# A minibinder against the carrier domain of TropA

The binder covered a mostly helical surface on the carrier domain of 3-methylorcinaldehyde synthase TropA, from Talaromyces stipitatus. Methionine, leucine and valine side chains formed a hydrophobic patch there, with acidic residues around its edge. The binder, an 88-residue miniprotein, lay across this patch with its second and third helices.

Target sequence: NPKLDVLPKLITILADLVGLEPEEITINSELADIGVDSLMAMEVVTEIERVFSCSVPLDDVADVTTMSQLVRVVESIV

Starting binder: MNSEEIYEVFLGIASIVEELLKIPEPSKETLEIIKQNLFALVPLYRELAKQNPGDELKDAKEFMYNTIDSFYKRLIKAAKEEKARAAQ

Co-folded model of the target and the binder:
């Protein structure tokens, strides 16, 4: 059950930070295409840590470029 | 806090990160301290950018991107070196 909530929560986090509607972000979205550069990526990680009460290993997210990859990293932690 | 007060705090934390990034082979504990200070800089920079739209924070913006890039390179290097030692 906790892992089933990861995608919706990540969509909410990203939509709020990049200024998009949640419907504009899907599992197949490229993070760079929706506006996530290196600085925004750091903001996303800080929100993930807050929302999921976790510590994200930054080297695990260093190569992440898509929503599906981000979901898989977060699912491995929660 | 007003913009000047936020900027003074930002500069103080930025100075700490700059010094820590000069350490040639940082420990995992040092990398964690750098991460924590970078995470503190992010909301400060976001608030400064909100209060000062346009190019007024060009130097701070460049600092953030360059510093994040330098930190990620340090993380990747440390991970590769750990993997290489484990393979021996």
């Amino acid at each position: 059950n906790p892992k089933l909530d990861v995608l919706p929560k990540l969509i909410t986090i990203l939509a709020d930070l990049v200024g998009l509607e949640p419907e504009e972000i899907t599992i197949n979205s490229e993070l760079a295409d929706i506006g996530v550069d290196s600085l925004m990526a750091m903001e996303v990680v800080t929100e993930i840590e807050r929302v999921f009460s976790c510590s994200v290993p930054l080297d695990d997210v260093a190569d992440v470029t898509t929503m599906s990859q981000l979901v898989r990293v977060v699912e491995s932690i929660v | 806090m007003n913009s000047e007060e936020i900027y003074e705090v930002f500069l103080g934390i930025a100075s700490i990160v700059e010094e820590l990034l000069k350490i040639p082979e940082p420990s995992k504990e040092t990398l964690e301290i750098i991460k924590q200070n970078l995470f503190a800089l992010v909301p400060l920079y976001r608030e400064l950018a909100k209060q000062n739209p346009g190019d007024e924070l060009k130097d701070a913006k460049e600092f953030m991107y360059n510093t994040i890039d330098s930190f990620y390179k340090r993380l990747i290097k440390a991970a590769k070196e750990e993997k290489a030692r484990a393979a021996q």

Each design was made by mutating the best binder so far, called the working design. All structures and changes in binding described here were predicted, and none was measured. Target residues are always identified as such; all others belong to the binder.

## Around the target's methionine-bearing helix

With Y65F installed, the binder was predicted to be inferior to the starting design. On helix 3, Y65 had rested against target D37 and L39 and formed a hydrogen bond to that aspartate. Phenylalanine keeps the ring but lacks the hydroxyl, suggesting that the polar tip mattered, although the variant could not be placed reliably enough to check.

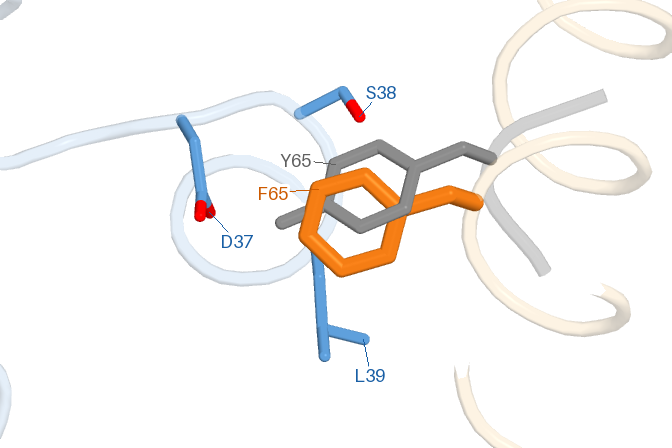
Y65F beside target D37, S38 and L39, with the old side chain in gray, the new one in orange and target residues in blue. In every panel, a dashed line is a polar contact in that particular model; the text goes by what most predictions agree on, which may be fewer bonds.

The F39Y variant, set against the working design, was modelled as an equivalent binder and was not kept. On helix 2, F39 had touched target M42, V45, T46, E49 and L58. Tyrosine added a hydrogen bond to target E49 but lost target T46 and L58, while L75 picked up target A62. The gains and losses may have cancelled.

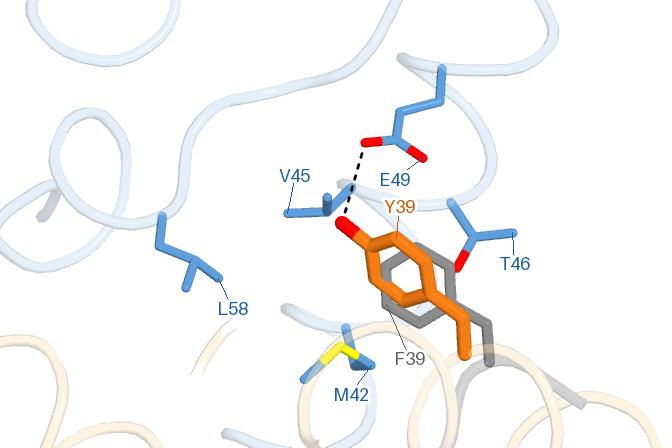
F39Y among target M42, V45, T46, E49 and L58.

V42Y was predicted to reduce affinity for the target. The small valine on helix 2 had fitted against target M42 and E43, whereas the tyrosine variant had no dependable binding geometry. A large ring probably needed more room than this site offered, and valine stayed.

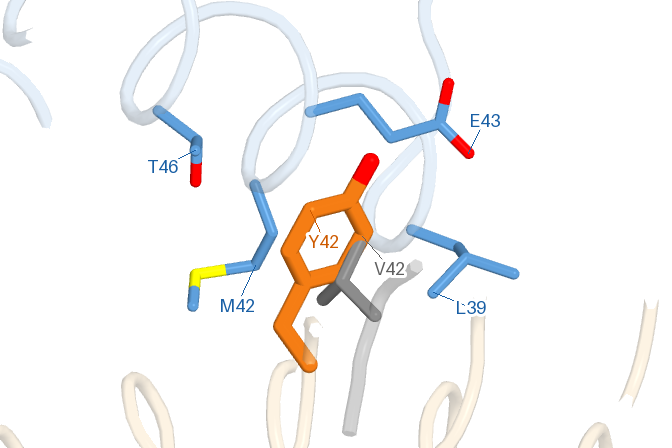
V42Y with target L39, M42, E43 and T46.

## The end of helix 3

With A79Q, the modelled complex seemed just as tightly bound. Alanine had only grazed target D59, and the longer glutamine formed a hydrogen bond to it. An exposed hydrogen bond competes with water, which may explain why it brought no clear benefit. The working design kept alanine.

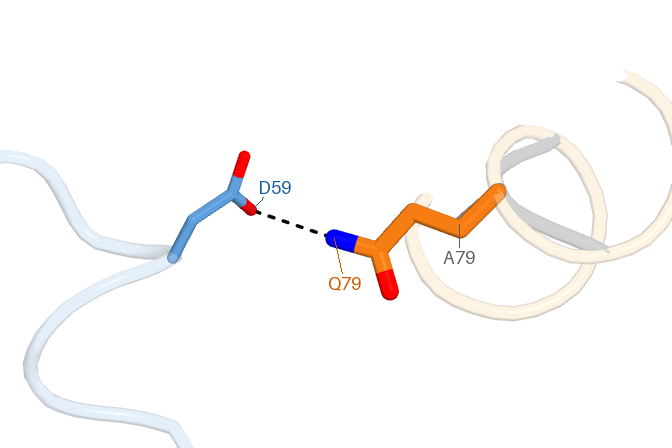
A79Q near target D59, with the old binder laid onto the new pose.

With L75I installed, the binder was predicted to be superior, and it became the working design. Leucine had leaned on target L58; isoleucine kept that contact and also reached target D59. The two side chains are the same size but branch differently, so the gain plausibly came from a better local fit.

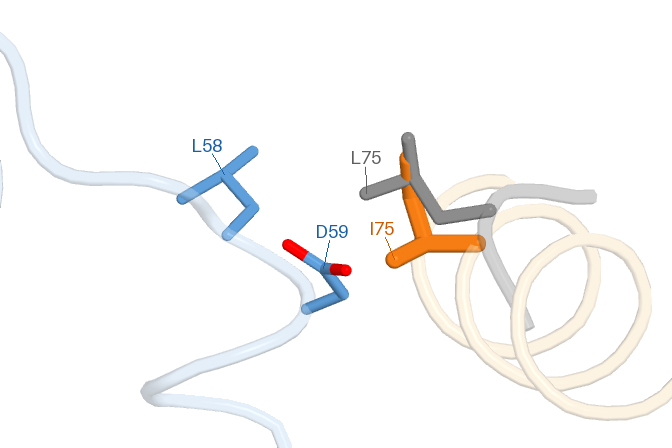
L75I against target L58 and D59.

## Helix 1 and the near end of helix 2

The K22S variant was computed to bind about as well as the working design and was set aside. Neither lysine nor serine at this helix 1 position made a lasting contact with the target, so the interface probably had little to gain or lose.

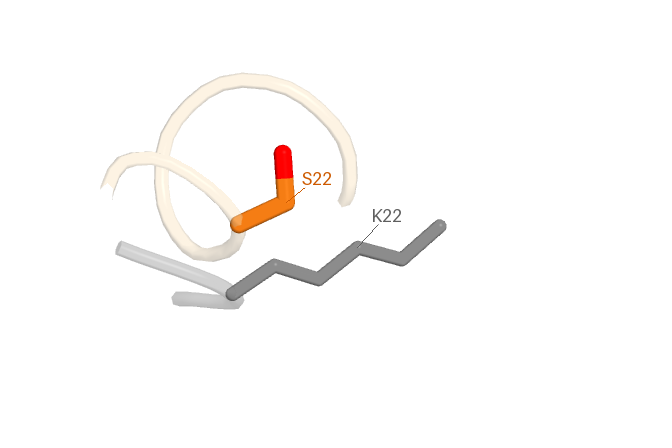
K22S, with no target residue near enough to be drawn.

K35F was predicted to reduce affinity sharply. On helix 2, K35 had formed a salt bridge with target E49, donated a hydrogen bond to the backbone of target V56 and lain against target L58. Phenylalanine could offer only hydrophobic contact. No reliable arrangement emerged for the variant, possibly because those polar links were gone, and lysine stayed.

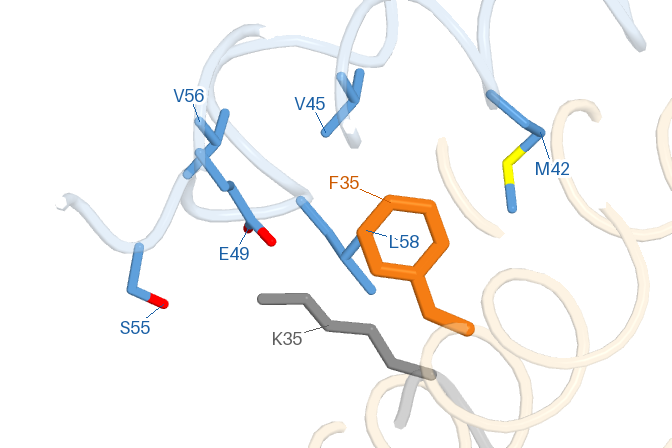
K35F with target M42, V45, E49, S55, V56 and L58.

## Aromatic side chains around the hydrophobic patch

With F71I, the modelled complex seemed more tightly bound, and the mutation joined L75I in the working design. On helix 3, F71 had touched target L58, yet isoleucine made no steady target contact. The binder shifted, bringing L38 onto target M42, while packing was lost between F39 and target T46, M64 and target L39, and Y65 and target D37. The smaller residue may have let the helices settle better, but the contacts alone did not explain the gain.

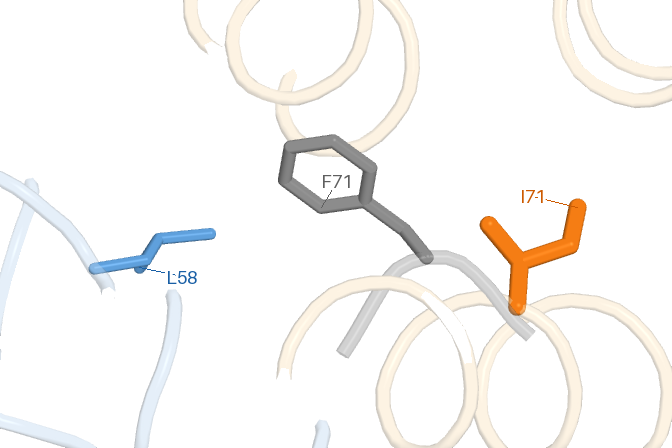
F71I near target L58.

With Y72N installed, the binder was predicted to be far inferior. The tyrosine on helix 3 had covered target S38 and M42, and the asparagine variant could not be positioned with confidence. A short polar amide was presumably a poor substitute for a broad ring against methionine, and Y72 remained.

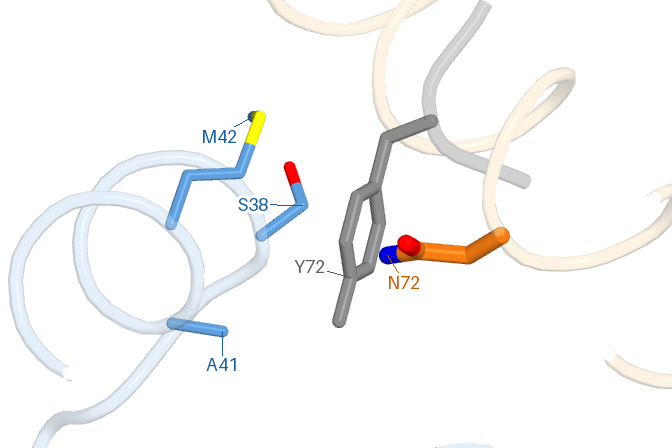
Y72N with target S38, A41 and M42, the variant laid onto the earlier design's pose.

The Y45N variant, set against the working design, was modelled as a weaker binder and was dropped. On helix 2, Y45 had rested on target L39, which asparagine scarcely reached. K35 gained a hydrogen bond to target S55, but this apparently did not make up for the lost hydrophobic cover.

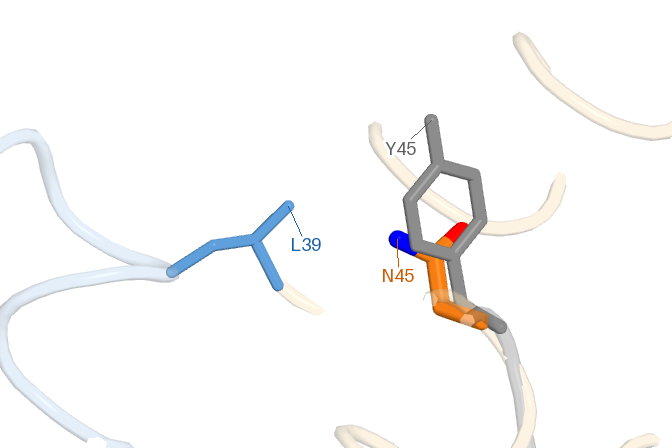
Y45N beside target L39.

## Along the target's loop

A79E was predicted to enhance affinity greatly, and it was carried forward with L75I and F71I. Where alanine had merely brushed target D59, glutamate lay along target P57, L58 and D59 and formed hydrogen bonds to the backbone of the latter two. Elsewhere, K35 gained a hydrogen bond to target S55, Q36 gained one to target E49, and F39 regained target T46.

An acid beside an aspartate might look unfavorable, but backbone NH groups near the start of a helix are good partners for a carboxylate. That could explain why neutral glutamine had offered no such benefit, though it was tried in an earlier working design.

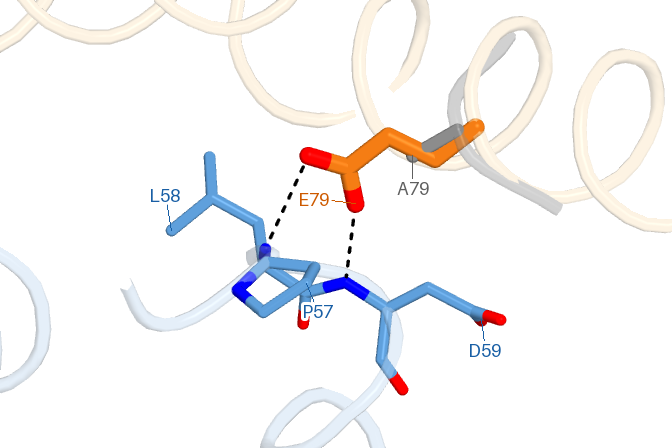
A79E with target P57, L58 and D59, the old binder laid onto the new pose.

With K35N, the computed complex seemed far more loosely bound. Lysine had been linking target E49, S55 and the V56 backbone while touching target L58; the variant yielded no trustworthy structure of the complex. Asparagine is polar but short and uncharged. Taken with K35F, this suggested a need for both reach and positive charge, and K35 was retained.

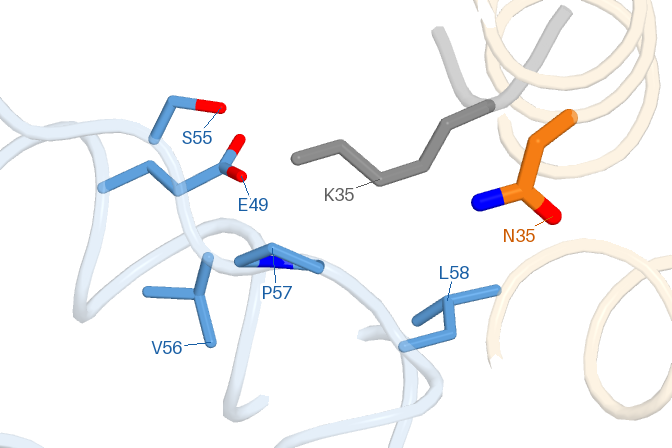
K35N with target E49, S55, V56, P57 and L58, the variant laid onto the earlier design's pose.

## Over the target's leucines

With Y45F installed, the binder was predicted to be equivalent, so the working design did not change. Phenylalanine sat against target L39 as tyrosine had. Read alongside Y45N, this pointed to the ring as the useful part and the hydroxyl as dispensable, in contrast to position 65.

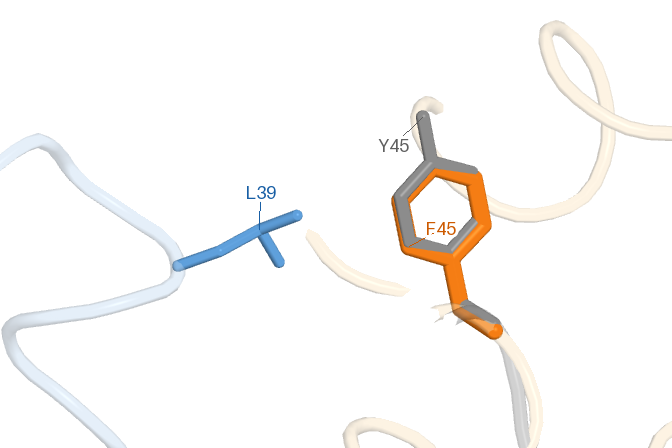
Y45F beside target L39.

The I75F variant was modelled as a weaker binder than the working design and was not adopted. Both side chains touched target L58, but with phenylalanine Y65 lost a hydrogen bond to target S38 and I68 lost contact with target M42, while Y72 gained contact with target S38. The bulkier ring may have disturbed the seating of helix 3.

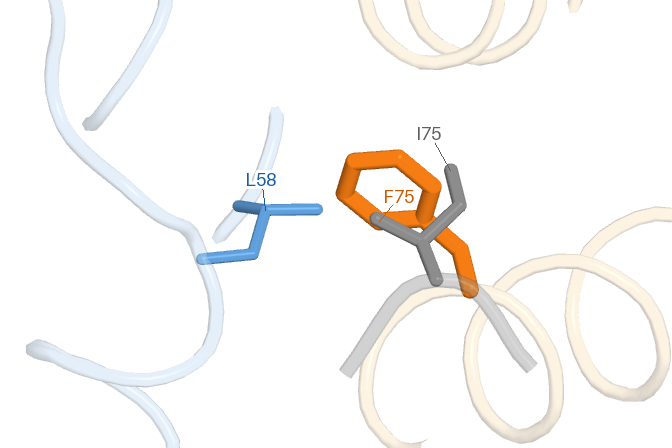
I75F against target L58.

## The acidic rim and the adjoining core

Q36W was predicted to reduce affinity severely. The glutamine on helix 2 had formed a hydrogen bond to target E49, and the tryptophan variant's placement was too uncertain to interpret. Loss of that bond, the bulk of the indole or both could have been responsible. Glutamine stayed.

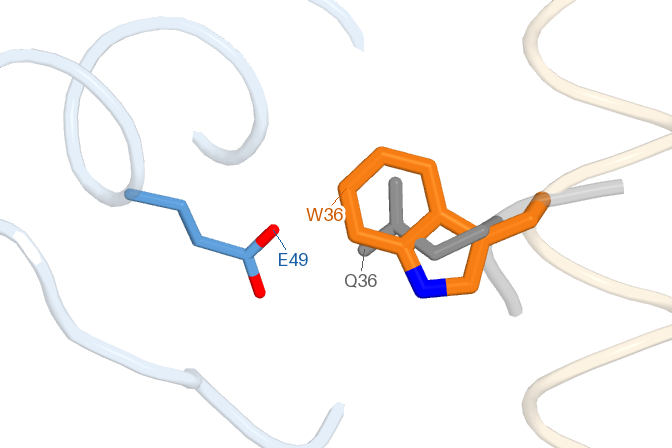
Q36W near target E49, the variant laid onto the earlier design's pose.

With I76V, the modelled complex seemed just as tightly bound. Valine kept the contacts that this helix 3 isoleucine had made with target L58, D59 and A62, so the extra carbon appeared to contribute little. The working design kept I76.

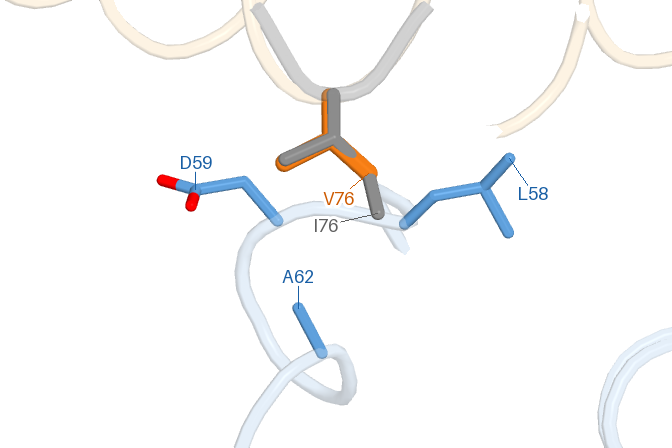
I76V with target L58, D59 and A62.

With F39Q installed, the binder was expected to be inferior, and the mutation was discarded. Phenylalanine had spanned target M42, V45, T46 and L58. Glutamine still touched target M42 and formed a hydrogen bond to target T46, but it left the valine and leucine, and Q36 lost its bond to target E49. Since tyrosine had been tolerated here, the site seemed to favor a broad aromatic surface.

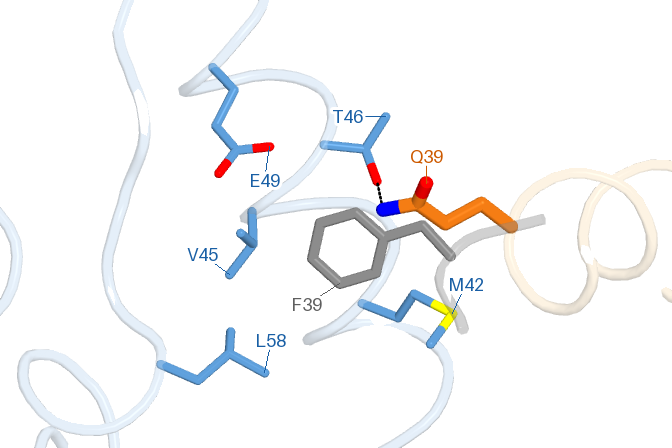
F39Q among target M42, V45, T46, E49 and L58.

The I75L variant, which restored the original leucine, was predicted to be an equivalent binder, and isoleucine was kept. Either residue touched target L58, although with leucine Y65 lost its hydrogen bond to target S38. Isoleucine's earlier advantage may have depended on its surroundings: by now F71I and A79E were present, and I75 no longer reached target D59.

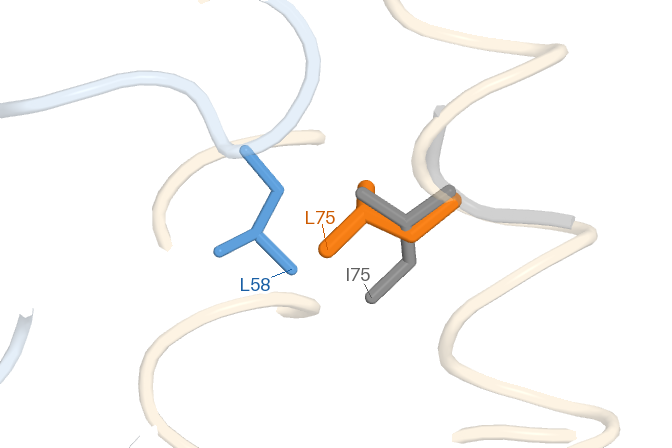
I75L against target L58.

## The whole interface

The best design overall carried F71I, L75I and A79E. It was predicted to bind far better than the starting design, and its interface was modelled with confidence.

Final binder: MNSEEIYEVFLGIASIVEELLKIPEPSKETLEIIKQNLFALVPLYRELAKQNPGDELKDAKEFMYNTIDSIYKRIIKAEKEEKARAAQ

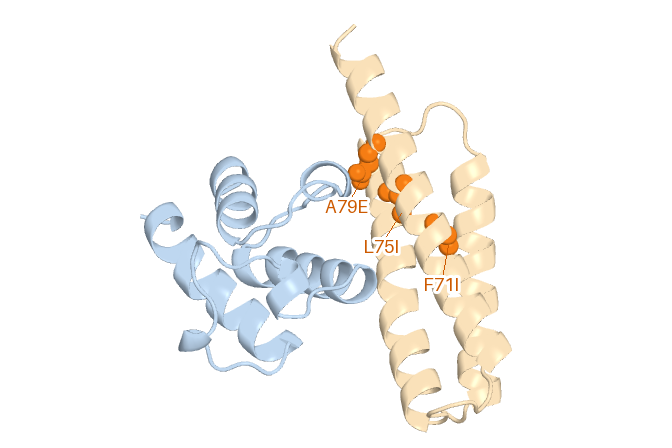
The final complex, with the target in pale blue, the binder in pale orange and the side chains changed by F71I, L75I and A79E as orange spheres.

The predictions favored close hydrophobic cover of target L39, M42 and L58. That meant aromatic rings at binder positions 39, 45 and 72, supported by L38 and I68, with compact aliphatic side chains at 42, 75 and 76. Isoleucine was also preferred to phenylalanine at 71, just off the final contact surface.

Around that core, they favored polar groups with specific partners: lysine at 35 for target E49 and the neighboring loop, glutamine at 36 for target E49, tyrosine at 65 for target D37 or S38, and glutamate at 79 for the backbone of target L58 and D59. Salt bridges from R46 to target E43, K80 to target D59, and K83 to target D59 and D60 completed the modelled rim, though no mutation tested them.

The changes to avoid, according to the predictions, were large rings at 35, 36, 42 or 75, polar amides in place of the rings at 39, 45 or 72, a short neutral residue at 35, and removal of the hydroxyl at 65.